# Tuning a nanobody against a bacterial ferredoxin domain

The starting design is a 126-residue nanobody, modelled against one face of a bacterial 2Fe-2S ferredoxin-type domain-containing protein.

The target sequence: MTELDARVDAELETQSQAAEDQSPGAITIHLDGSTASVPPKPGETLLDSARRAGLGPPFSCEAGNCGTCMALLTEGRATMRTNDALTEDEVDEGYVLTCQAVPDTPTVTVTYDE

The starting nanobody: QVQLVESGGGLVQAGGSLRLSCAVSGRTFSIRVVGWFRQAPGKEREFVAGIAWKTGRTYVADSAKGRFTISRDNAKNSVYLQMDSLKPEDTALYYCAADEGVVSPKNPREDYFDYWGQGTQVTVSS

The predicted pose of the binder on its target:
């Protein structure tokens, strides 16, 4: 199968069909001095949002037991599915494991650059 | 499943002090932050102060710094807001609120909090 032939064309077909997606939120990611934003997808982790935005976010375990995908939440709220790597103090400062964190507010901003 | 009950509001002269209490009950093990918001007549509800339930880290809005202190008593499942040097501008309905998610500690907003109390009135006279 070829991703380029189906995915690019599906974007044209799907987007014209899915014009009703008017959630006004945005997931904004700062990485390596760059900033990118994508609309939220229900249930999508912040790490996957960063990938969808065309960034190369850091990751390793993607299971919540290492700190590689750690980022600082600077706007909004998120819930981590699992957290076996961040201390309570780090979480209280706003750090999340982006591989486990799902946005709870329409607008969320995270930075990997802290 | 989490319930919050405020008390301690009342009428006080400018320059005076009040201590607000928030009793937290229910499934308290899931709470991350307990905080105080206030709403003056004709204004939006604004964050005043919050405390991390487990660690005791405090978060205080600029308008309250130096005058208000937030604390907790884990044995009583209660959070306190000590308000000193009160001004007429502090007159508002004060709400206790609680949250289970990770919130940005910078400029917390009311839509980040899941649980709310009924409010307790604070009136500061000139």
């Amino acid at each position: 199968m070829t991703e380029l032939d189906a995915r690019v064309d599906a974007e044209l077909e799907t987007q014209s069909q899915a014009a009703e997606d008017q959630s006004p939120g945005a997931i904004t990611i700062h990485l390596d001095g760059s900033t990118a934003s994508v609309p939220p997808k229900p249930g999508e982790t912040l790490l996957d949002s960063a990938r969808r935005a065309g960034l190369g976010p850091p990751f390793s375990c993607e299971a919540g037991n290492c700190g590689t995908c750690m980022a600082l939440l600077t706007e909004g709220r998120a819930t981590m599915r699992t957290n076996d790597a961040l201390t309570e103090d780090e979480v209280d400062e706003g750090y999340v494991l982006t591989c486990q964190a799902v946005p709870d507010t329409p607008t969320v901003t995270v930075t990997y650059d802290e | 499943q989490v319930q919050l009950v405020e008390s301690g509001g009342g009428l006080v002269q400018a320059g005076g002090s009040l201590r607000l209490s928030c009793a937290v009950s229910g499934r308290t093990f899931s709470i991350r932050v307990v905080g105080w918001f206030r709403q003056a007549p004709g204004k939006e509800r604004e964050f005043v102060a919050g405390i991390a339930w487990k660690t005791g880290r405090t978060y205080v809005a600029d308008s309250a710094k130096g005058r208000f202190t937030i604390s907790r008593d884990n044995a009583k499942n209660s959070v306190y807001l000590q308000m000193d040097s009160l001004k007429p501008e502090d007159t508002a309905l004060y709400y206790c609120a609680a949250d289970e998610g990770v919130v940005s500690p910078k400029n917390p907003r009311e839509d980040y909090f899941d649980y709310w109390g009924q409010g307790t009135q604070v009136t500061v006279s000139s």

Numbering runs sequentially along each chain, with no antibody scheme. Every structure and effect described here comes from a computer prediction of the interface, not from measurement.

The nanobody's Arg32 in CDR1, along with Ala52, Thr55, Arg57 and Tyr59 in CDR2, faces an acidic target helix bearing Glu88, Asp89, Asp92 and Glu93. CDR3 lies along the target's strands and loop from Leu73 to Ala78, where the nanobody's Asp99 and Asp114 pair with the target's Arg77. Each mutant is built on the incumbent, the best design so far, and compared with it.

## 1. What happens when Arg57 changes to Lys?

Predicted binding stays about the same, and the incumbent stands. In CDR2, lysine rests against the target's Asp92 and Glu93 and forms a salt bridge with Glu93, just as arginine does. Either long, positive side chain seems to suit this acidic spot.

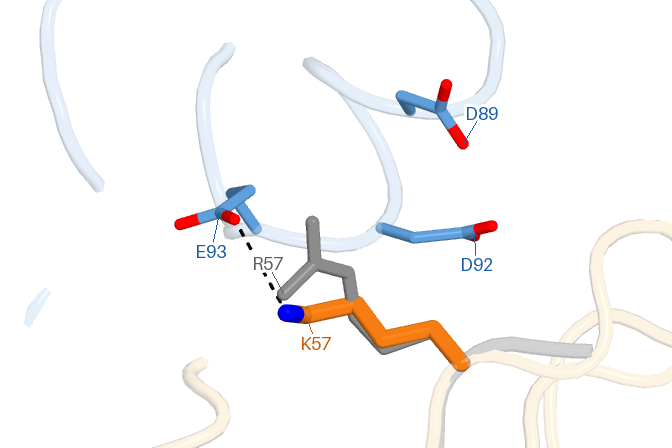
Arg57 to Lys beside Asp89, Asp92 and Glu93, with the old side chain in gray, the new one in orange and target residues in blue. The close-ups each come from a single predicted structure, whose polar contacts are dashed; only those that persist from model to model count as bonds in the text.

## 2. How does Asp114 to Tyr fare?

It performs much like the incumbent in silico and is not kept. This CDR3 position loses its salt bridge to the target's Arg77, and tyrosine finds no lasting partner. The nanobody's Asp99 settles against Arg77, which may cover the loss.

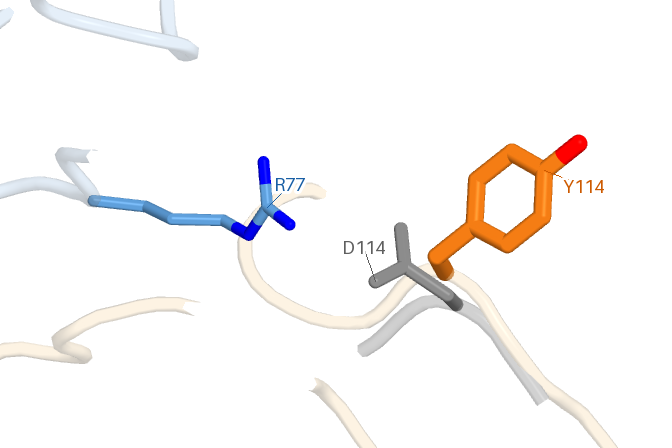
Asp114 to Tyr, with the target's Arg77.

## 3. What does Thr55 to Ile do?

The change is predicted to impair binding, so threonine stays. This CDR2 residue touches the target's Glu88 and Asp89 and hydrogen-bonds to Asp92. Isoleucine still reaches Asp89 and Asp92, but has no hydroxyl to offer. A greasy group probably sits poorly among these carboxylates, even though the nanobody's Arg57 gains a salt bridge to Asp89.

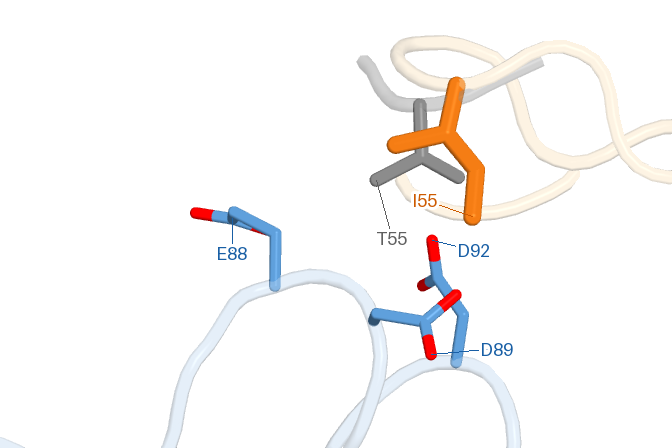
Thr55 to Ile, near the target's Glu88, Asp89 and Asp92.

## 4. What follows from Asp99 to Asn?

By the model, this mutant is more likely to bind, and it becomes the incumbent. The CDR3 aspartate forms a salt bridge with the target's Arg77, whereas asparagine only grazes it, so the contacts do not explain the gain. Perhaps, with the nanobody's Asp114 already serving Arg77, another negative charge is unhelpful near such an acidic target.

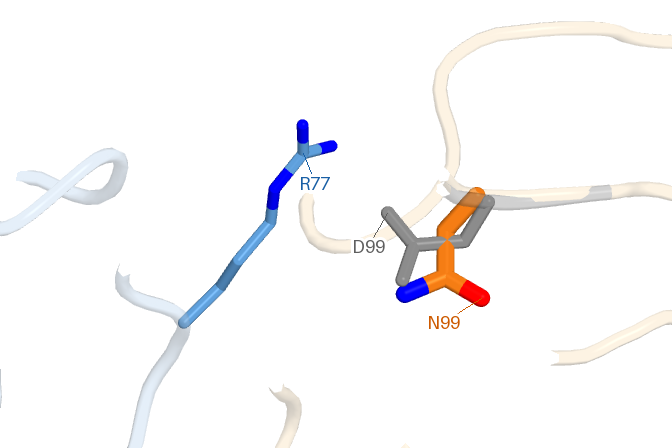
Asp99 to Asn, with the target's Arg77.

## 5. How do Val102 to Ala and Asp114 to Gly fare together?

The pair underperforms badly in silico and is dropped. In CDR3, Ala102 keeps the backbone hydrogen bond to the target's Ala78 but loses valine's contacts with Val91, Gly94 and Val96. Gly114 gives up the Arg77 salt bridge. Emptying a hydrophobic patch is a plausible cause, but the bridge may also matter more now that Asp99 is gone.

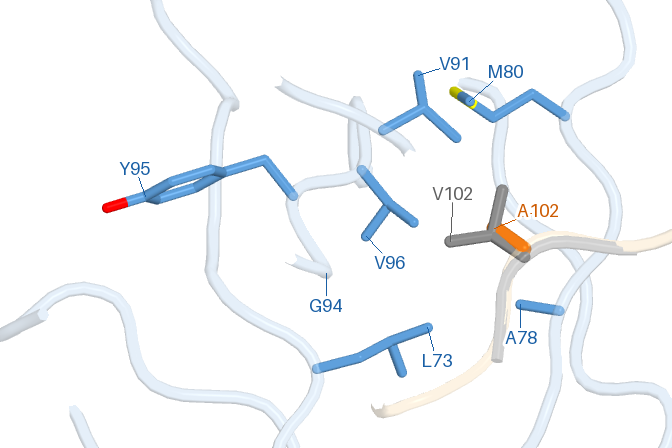
Val102 to Ala, among target residues including Leu73, Ala78, Val91, Gly94 and Val96.

## 6. What about Gly101 to His?

Histidine is predicted to destabilize the complex, and glycine remains. Glycine only skims the target's Arg77, Ala78 and Thr79, while histidine leans on Arg77 and hydrogen-bonds to Thr79 and Asp104. The added contacts do not account for a loss; CDR3 may need glycine's flexibility here.

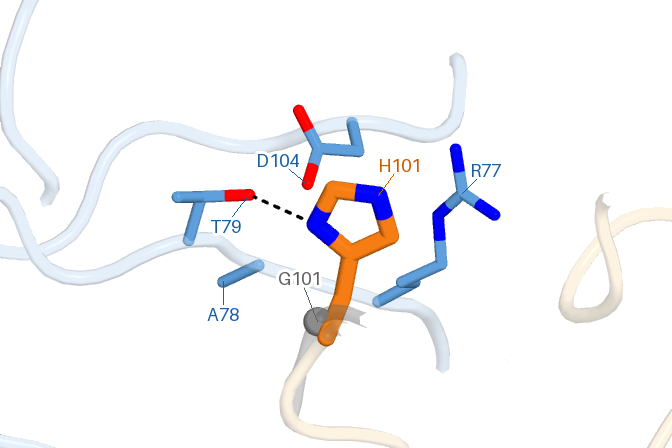
Gly101 to His, beside the target's Arg77, Ala78, Thr79 and Asp104.

## 7. What comes of Arg32 to Tyr with Ser104 to Leu?

The model finds this mutant far less likely to bind, and it is discarded. It cannot be placed reliably on the target, so its contacts are unknown. Tyrosine lacks the charge behind Arg32's salt bridges to the target's Glu88 and Asp92, and leucine lacks the hydroxyl that Ser104 offers the backbone at Leu73 and Thr74. Either change could be responsible.

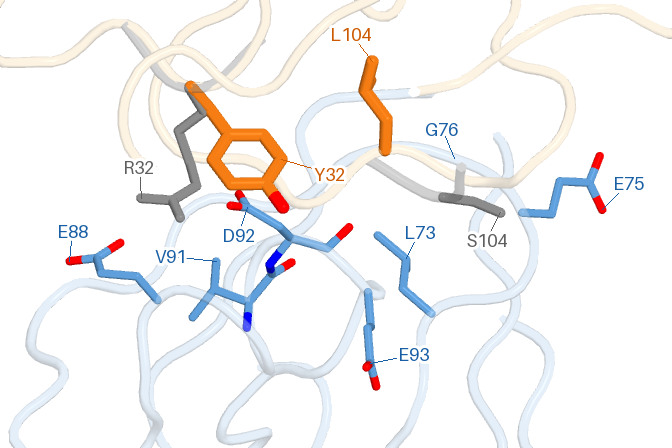
Ser104 to Leu and Arg32 to Tyr, laid onto the earlier design's pose, near target residues including Leu73, Gly76, Glu88 and Asp92.

## 8. How does Gly101 to Pro combine with Ser104 to Asp?

Predicted binding is severely impaired, and neither change is kept. Pro101 touches the target's Arg77 but stiffens CDR3. Asp104 in the nanobody retains the backbone bond to the target's Gly76, yet loses serine's bonds to Leu73 and Thr74 and brings a negative charge next to Glu75. Stiffness and repulsion could both contribute.

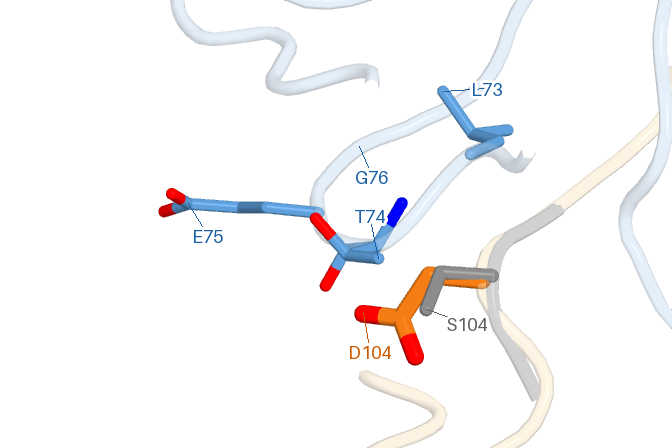
Ser104 to Asp, alongside the target's Leu73, Thr74, Glu75 and Gly76.

## 9. What do Pro105 to Val and Tyr112 to Glu do?

Together they are predicted to destabilize the complex greatly, so the incumbent holds. Val105 meets the target's Glu93 as proline does. Glu112 keeps the hydrogen bonds to Gly76 and Arg77 but loses touch with Thr105. Such modest shifts explain little, though losing proline's rigidity or adding an acid to CDR3 might be costly.

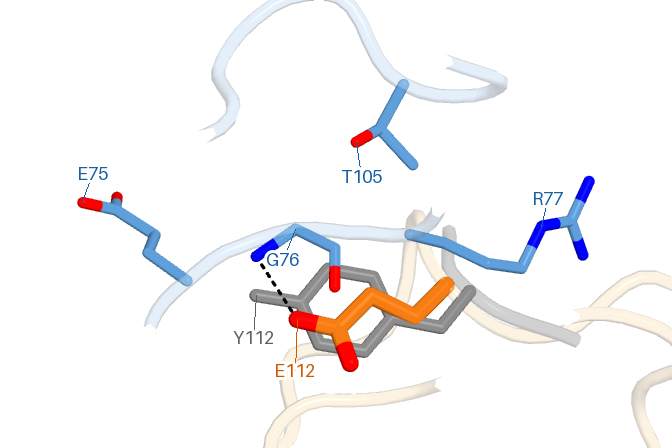
Tyr112 to Glu, with the target's Glu75, Gly76, Arg77 and Thr105.

## 10. Where do Arg57 to Ala and Asn99 to Trp lead?

This mutant underperforms by a wide margin in silico and is set aside. Ala57 hardly reaches the target's Asp92 and loses the Glu93 salt bridge, while Trp99 lies against Arg77. A need for positive charge at 57 would fit the lysine result, but tryptophan's bulk may share the blame.

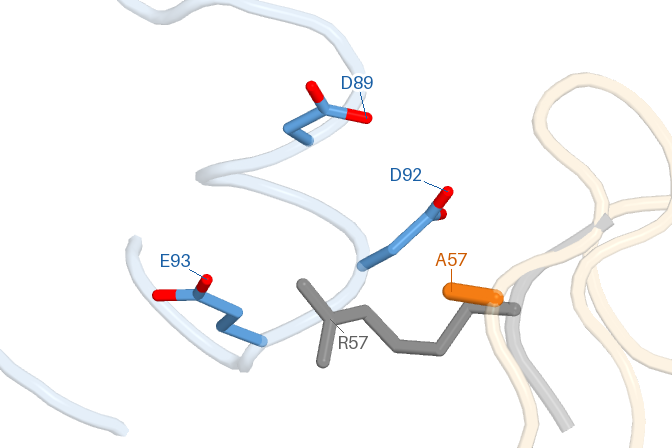
Arg57 to Ala, facing the target's Asp89, Asp92 and Glu93.

## 11. What is the effect of Ala52 to Gly with Pro108 to Ile?

The combination is predicted to improve binding and becomes the incumbent. Gly52 in CDR2 gives up most of alanine's contact with the target's Asp92, and CDR3 position 108 makes no consistent contact before or after. The nanobody's Ser104 gains a hydrogen bond to the target's Glu75 backbone, hinting that the loop settles differently.

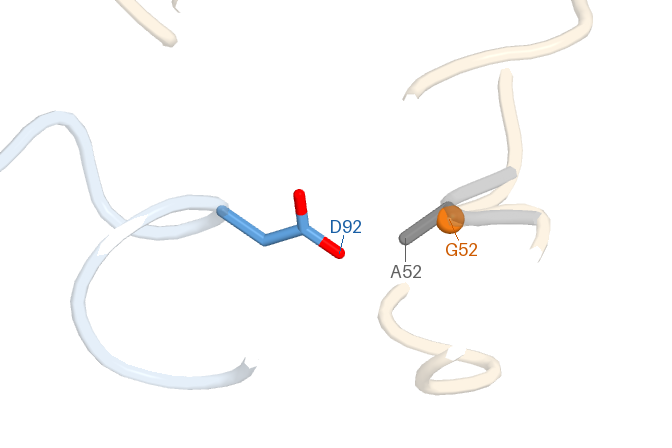
Ala52 to Gly, next to the target's Asp92.

## 12. And Ser104 to Ala with Glu110 to Ala?

This mutant outperforms the incumbent in silico and replaces it. Ala104 loses serine's side-chain hydrogen bonds but still nestles against the target's Leu73, Thr74 and Glu75 and keeps the backbone bond to Gly76. The hydroxyl thus looks dispensable. CDR3 position 110 stays clear of the target, though removing its charge may ease long-range repulsion. The two effects cannot be separated.

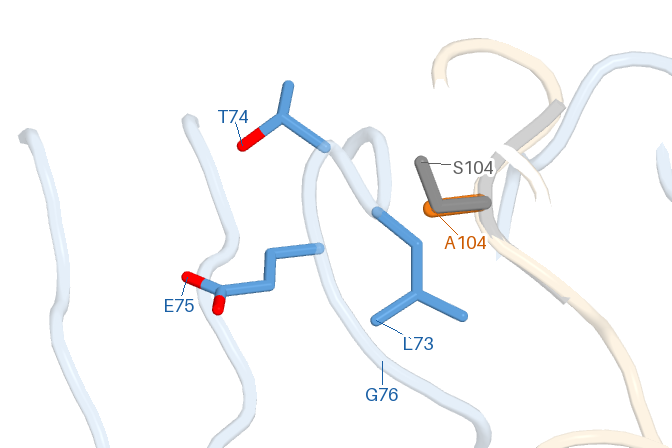
Ser104 to Ala, alongside the target's Leu73, Thr74, Glu75 and Gly76.

## 13. What happens when Gly52 returns to Ala?

The predicted complex is about as stable as before, and Gly52 stays. The methyl group restores contact with the target's Asp92, while the nanobody's Thr55 eases away from that residue and its Lys54 pairs with Glu88. This suggests that Ile108 supplied the gain in mutant 11, although the background has since changed.

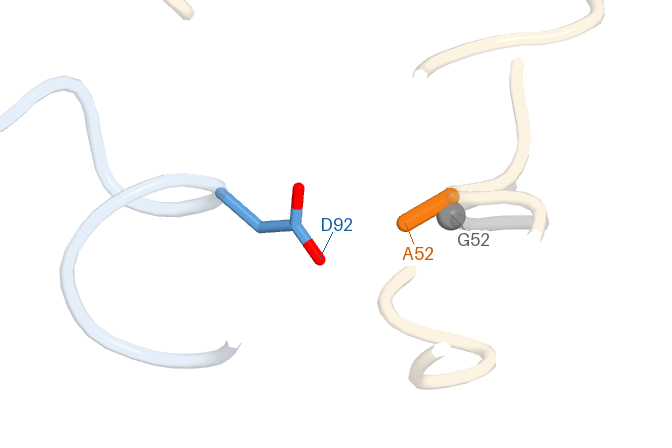
Gly52 to Ala, next to the target's Asp92.

## 14. How does Arg32 to Pro fare?

Proline makes the nanobody less likely to bind, by the model, and is not adopted. Arginine forms salt bridges with the target's Glu88 and Asp92 and rests on Val91; proline merely brushes Asp92. The nanobody's Lys54 picks up Glu88, but apparently cannot replace arginine's reach across the helix.

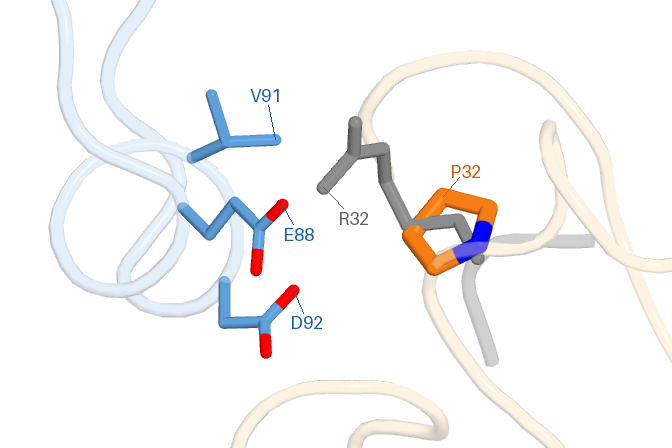
Arg32 to Pro, facing the target's Glu88, Val91 and Asp92.

## 15. What do Ala104 to Phe and Phe113 to Met bring?

They leave predicted binding roughly level, and neither is carried forward. Phe104 shifts toward the target's Leu72, Leu73 and Thr74 and loses the Gly76 backbone bond, while the nanobody's Asn107 gains a bond to the Thr74 backbone. CDR3 position 113 only skims Arg77 either way. The loop appears able to accommodate a large ring at 104.

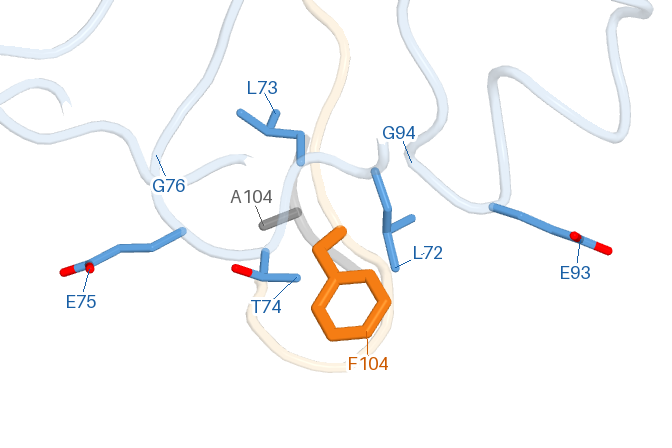
Ala104 to Phe, with target residues including Leu72, Leu73, Thr74 and Gly76.

## 16. What results from Arg32 to Phe with Val103 to Gln?

The mutant is predicted to impair binding sharply and is dropped. Phe32 retains contact with the target's Val91 but forms no salt bridges, and Gln103 in CDR3 loses valine's snug fit against Arg77. This fits a need for charge at 32, though the change at 103 may add to the damage.

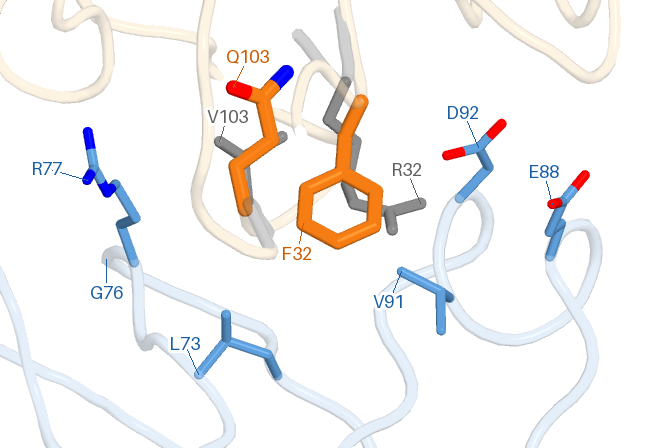
Arg32 to Phe and Val103 to Gln, with target residues including Arg77, Glu88, Val91 and Asp92.

## 17. How does Ala104 to Phe fare with Asp111 to His?

In silico it roughly ties with the incumbent, which stays. Phe104 again trades the Gly76 backbone bond for contact with the target's Leu72. Position 111 in CDR3 grazes the target's Thr105 with either side chain. With phenylalanine tolerated in both pairings, bulk alone seems a poor explanation for the losses in mutants 7 and 8.

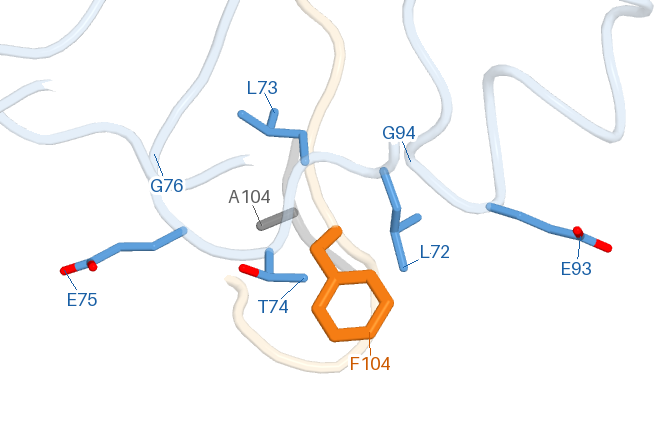
Ala104 to Phe, near target residues including Leu72, Leu73, Glu75 and Gly76.

## 18. What about Val103 to Gly and Pro105 to Leu?

By the model, binding becomes much less likely, so both changes are left behind. Gly103 has no side chain to lay against the target's Arg77, while Leu105 still touches Glu93. Replacing a branched valine and a rigid proline probably loosens this stretch of CDR3, but their separate costs are unknown.

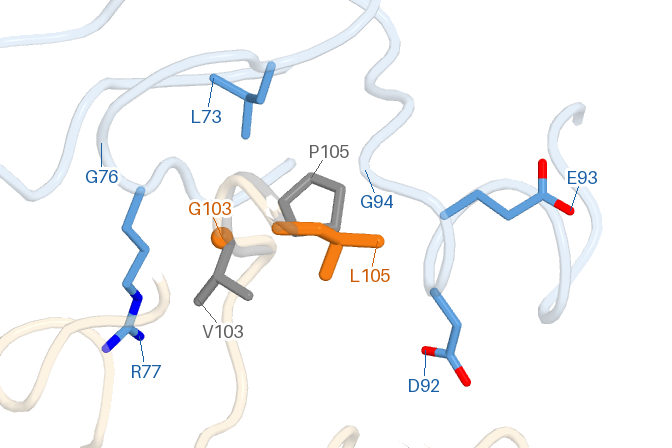
Val103 to Gly and Pro105 to Leu, with target residues including Gly76, Arg77 and Glu93.

## 19. What do Glu100 to Leu and Tyr112 to Met do?

Predicted binding hardly moves, and the incumbent remains. In CDR3, position 100 stays at the fringe of the target's Arg77. Met112 loses tyrosine's hydrogen bond to Gly76 and its contact with Thr105, but still lies against Gly76 and Arg77. New links from the nanobody's Asn99 to Arg77, and from its Asn107 and Arg109 to Glu75, may compensate.

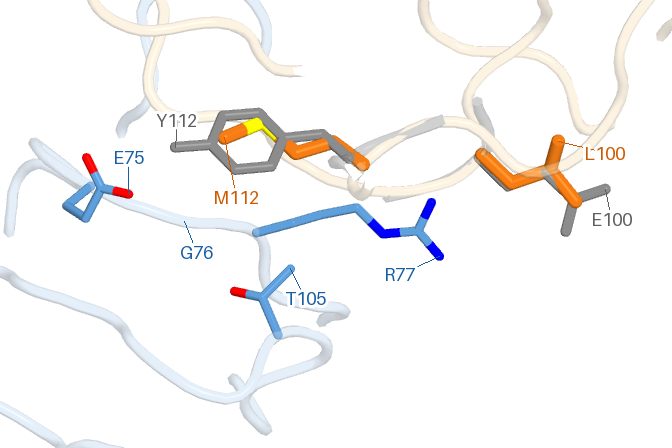
Tyr112 to Met and Glu100 to Leu, near the target's Glu75, Gly76, Arg77 and Thr105.

## What the target wants

The best design is mutant 12, which carries Ala52 to Gly, Asp99 to Asn, Ser104 to Ala, Pro108 to Ile and Glu110 to Ala. It far outperforms the starting nanobody in silico, and its interface is modelled with confidence.

Its sequence: QVQLVESGGGLVQAGGSLRLSCAVSGRTFSIRVVGWFRQAPGKEREFVAGIGWKTGRTYVADSAKGRFTISRDNAKNSVYLQMDSLKPEDTALYYCAANEGVVAPKNIRADYFDYWGQGTQVTVSS

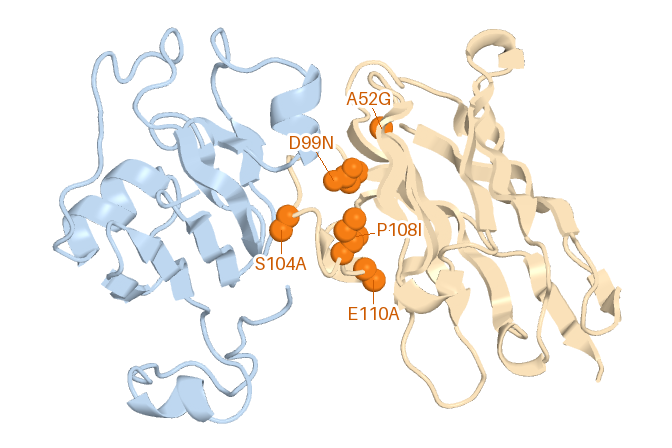
The final complex, with the target in pale blue, the nanobody in pale orange and the side chains that differ from the start as orange spheres.

Against the target's acidic helix, the predictions favor positive and polar side chains: Arg32 spanning Glu88 and Asp92, Thr55 hydrogen-bonding to Asp92, and arginine or lysine at 57. The nanobody's Tyr59 also holds Asp92, but is never varied.

In CDR3, they favor a flexible Gly101, then Val102 filling the patch formed by the target's Leu73, Val91, Gly94 and Val96, with backbone bonds to Ala78 and Gly76 anchoring the loop. Val102, Val103 and Pro105 all look worth keeping, although that evidence comes only from paired changes. Position 104 accepts serine, alanine or phenylalanine, and 112 accepts tyrosine or methionine. Asparagine is preferred over aspartate at 99, with Asp114 left to pair with the target's Arg77.

The predictions argue against removing the charge at 32 or 57, putting a hydrophobic residue at 55, giving 101 a large side chain or shrinking the valines. More tentatively, they also discourage adding acidic residues to CDR3, which faces a target already rich in them.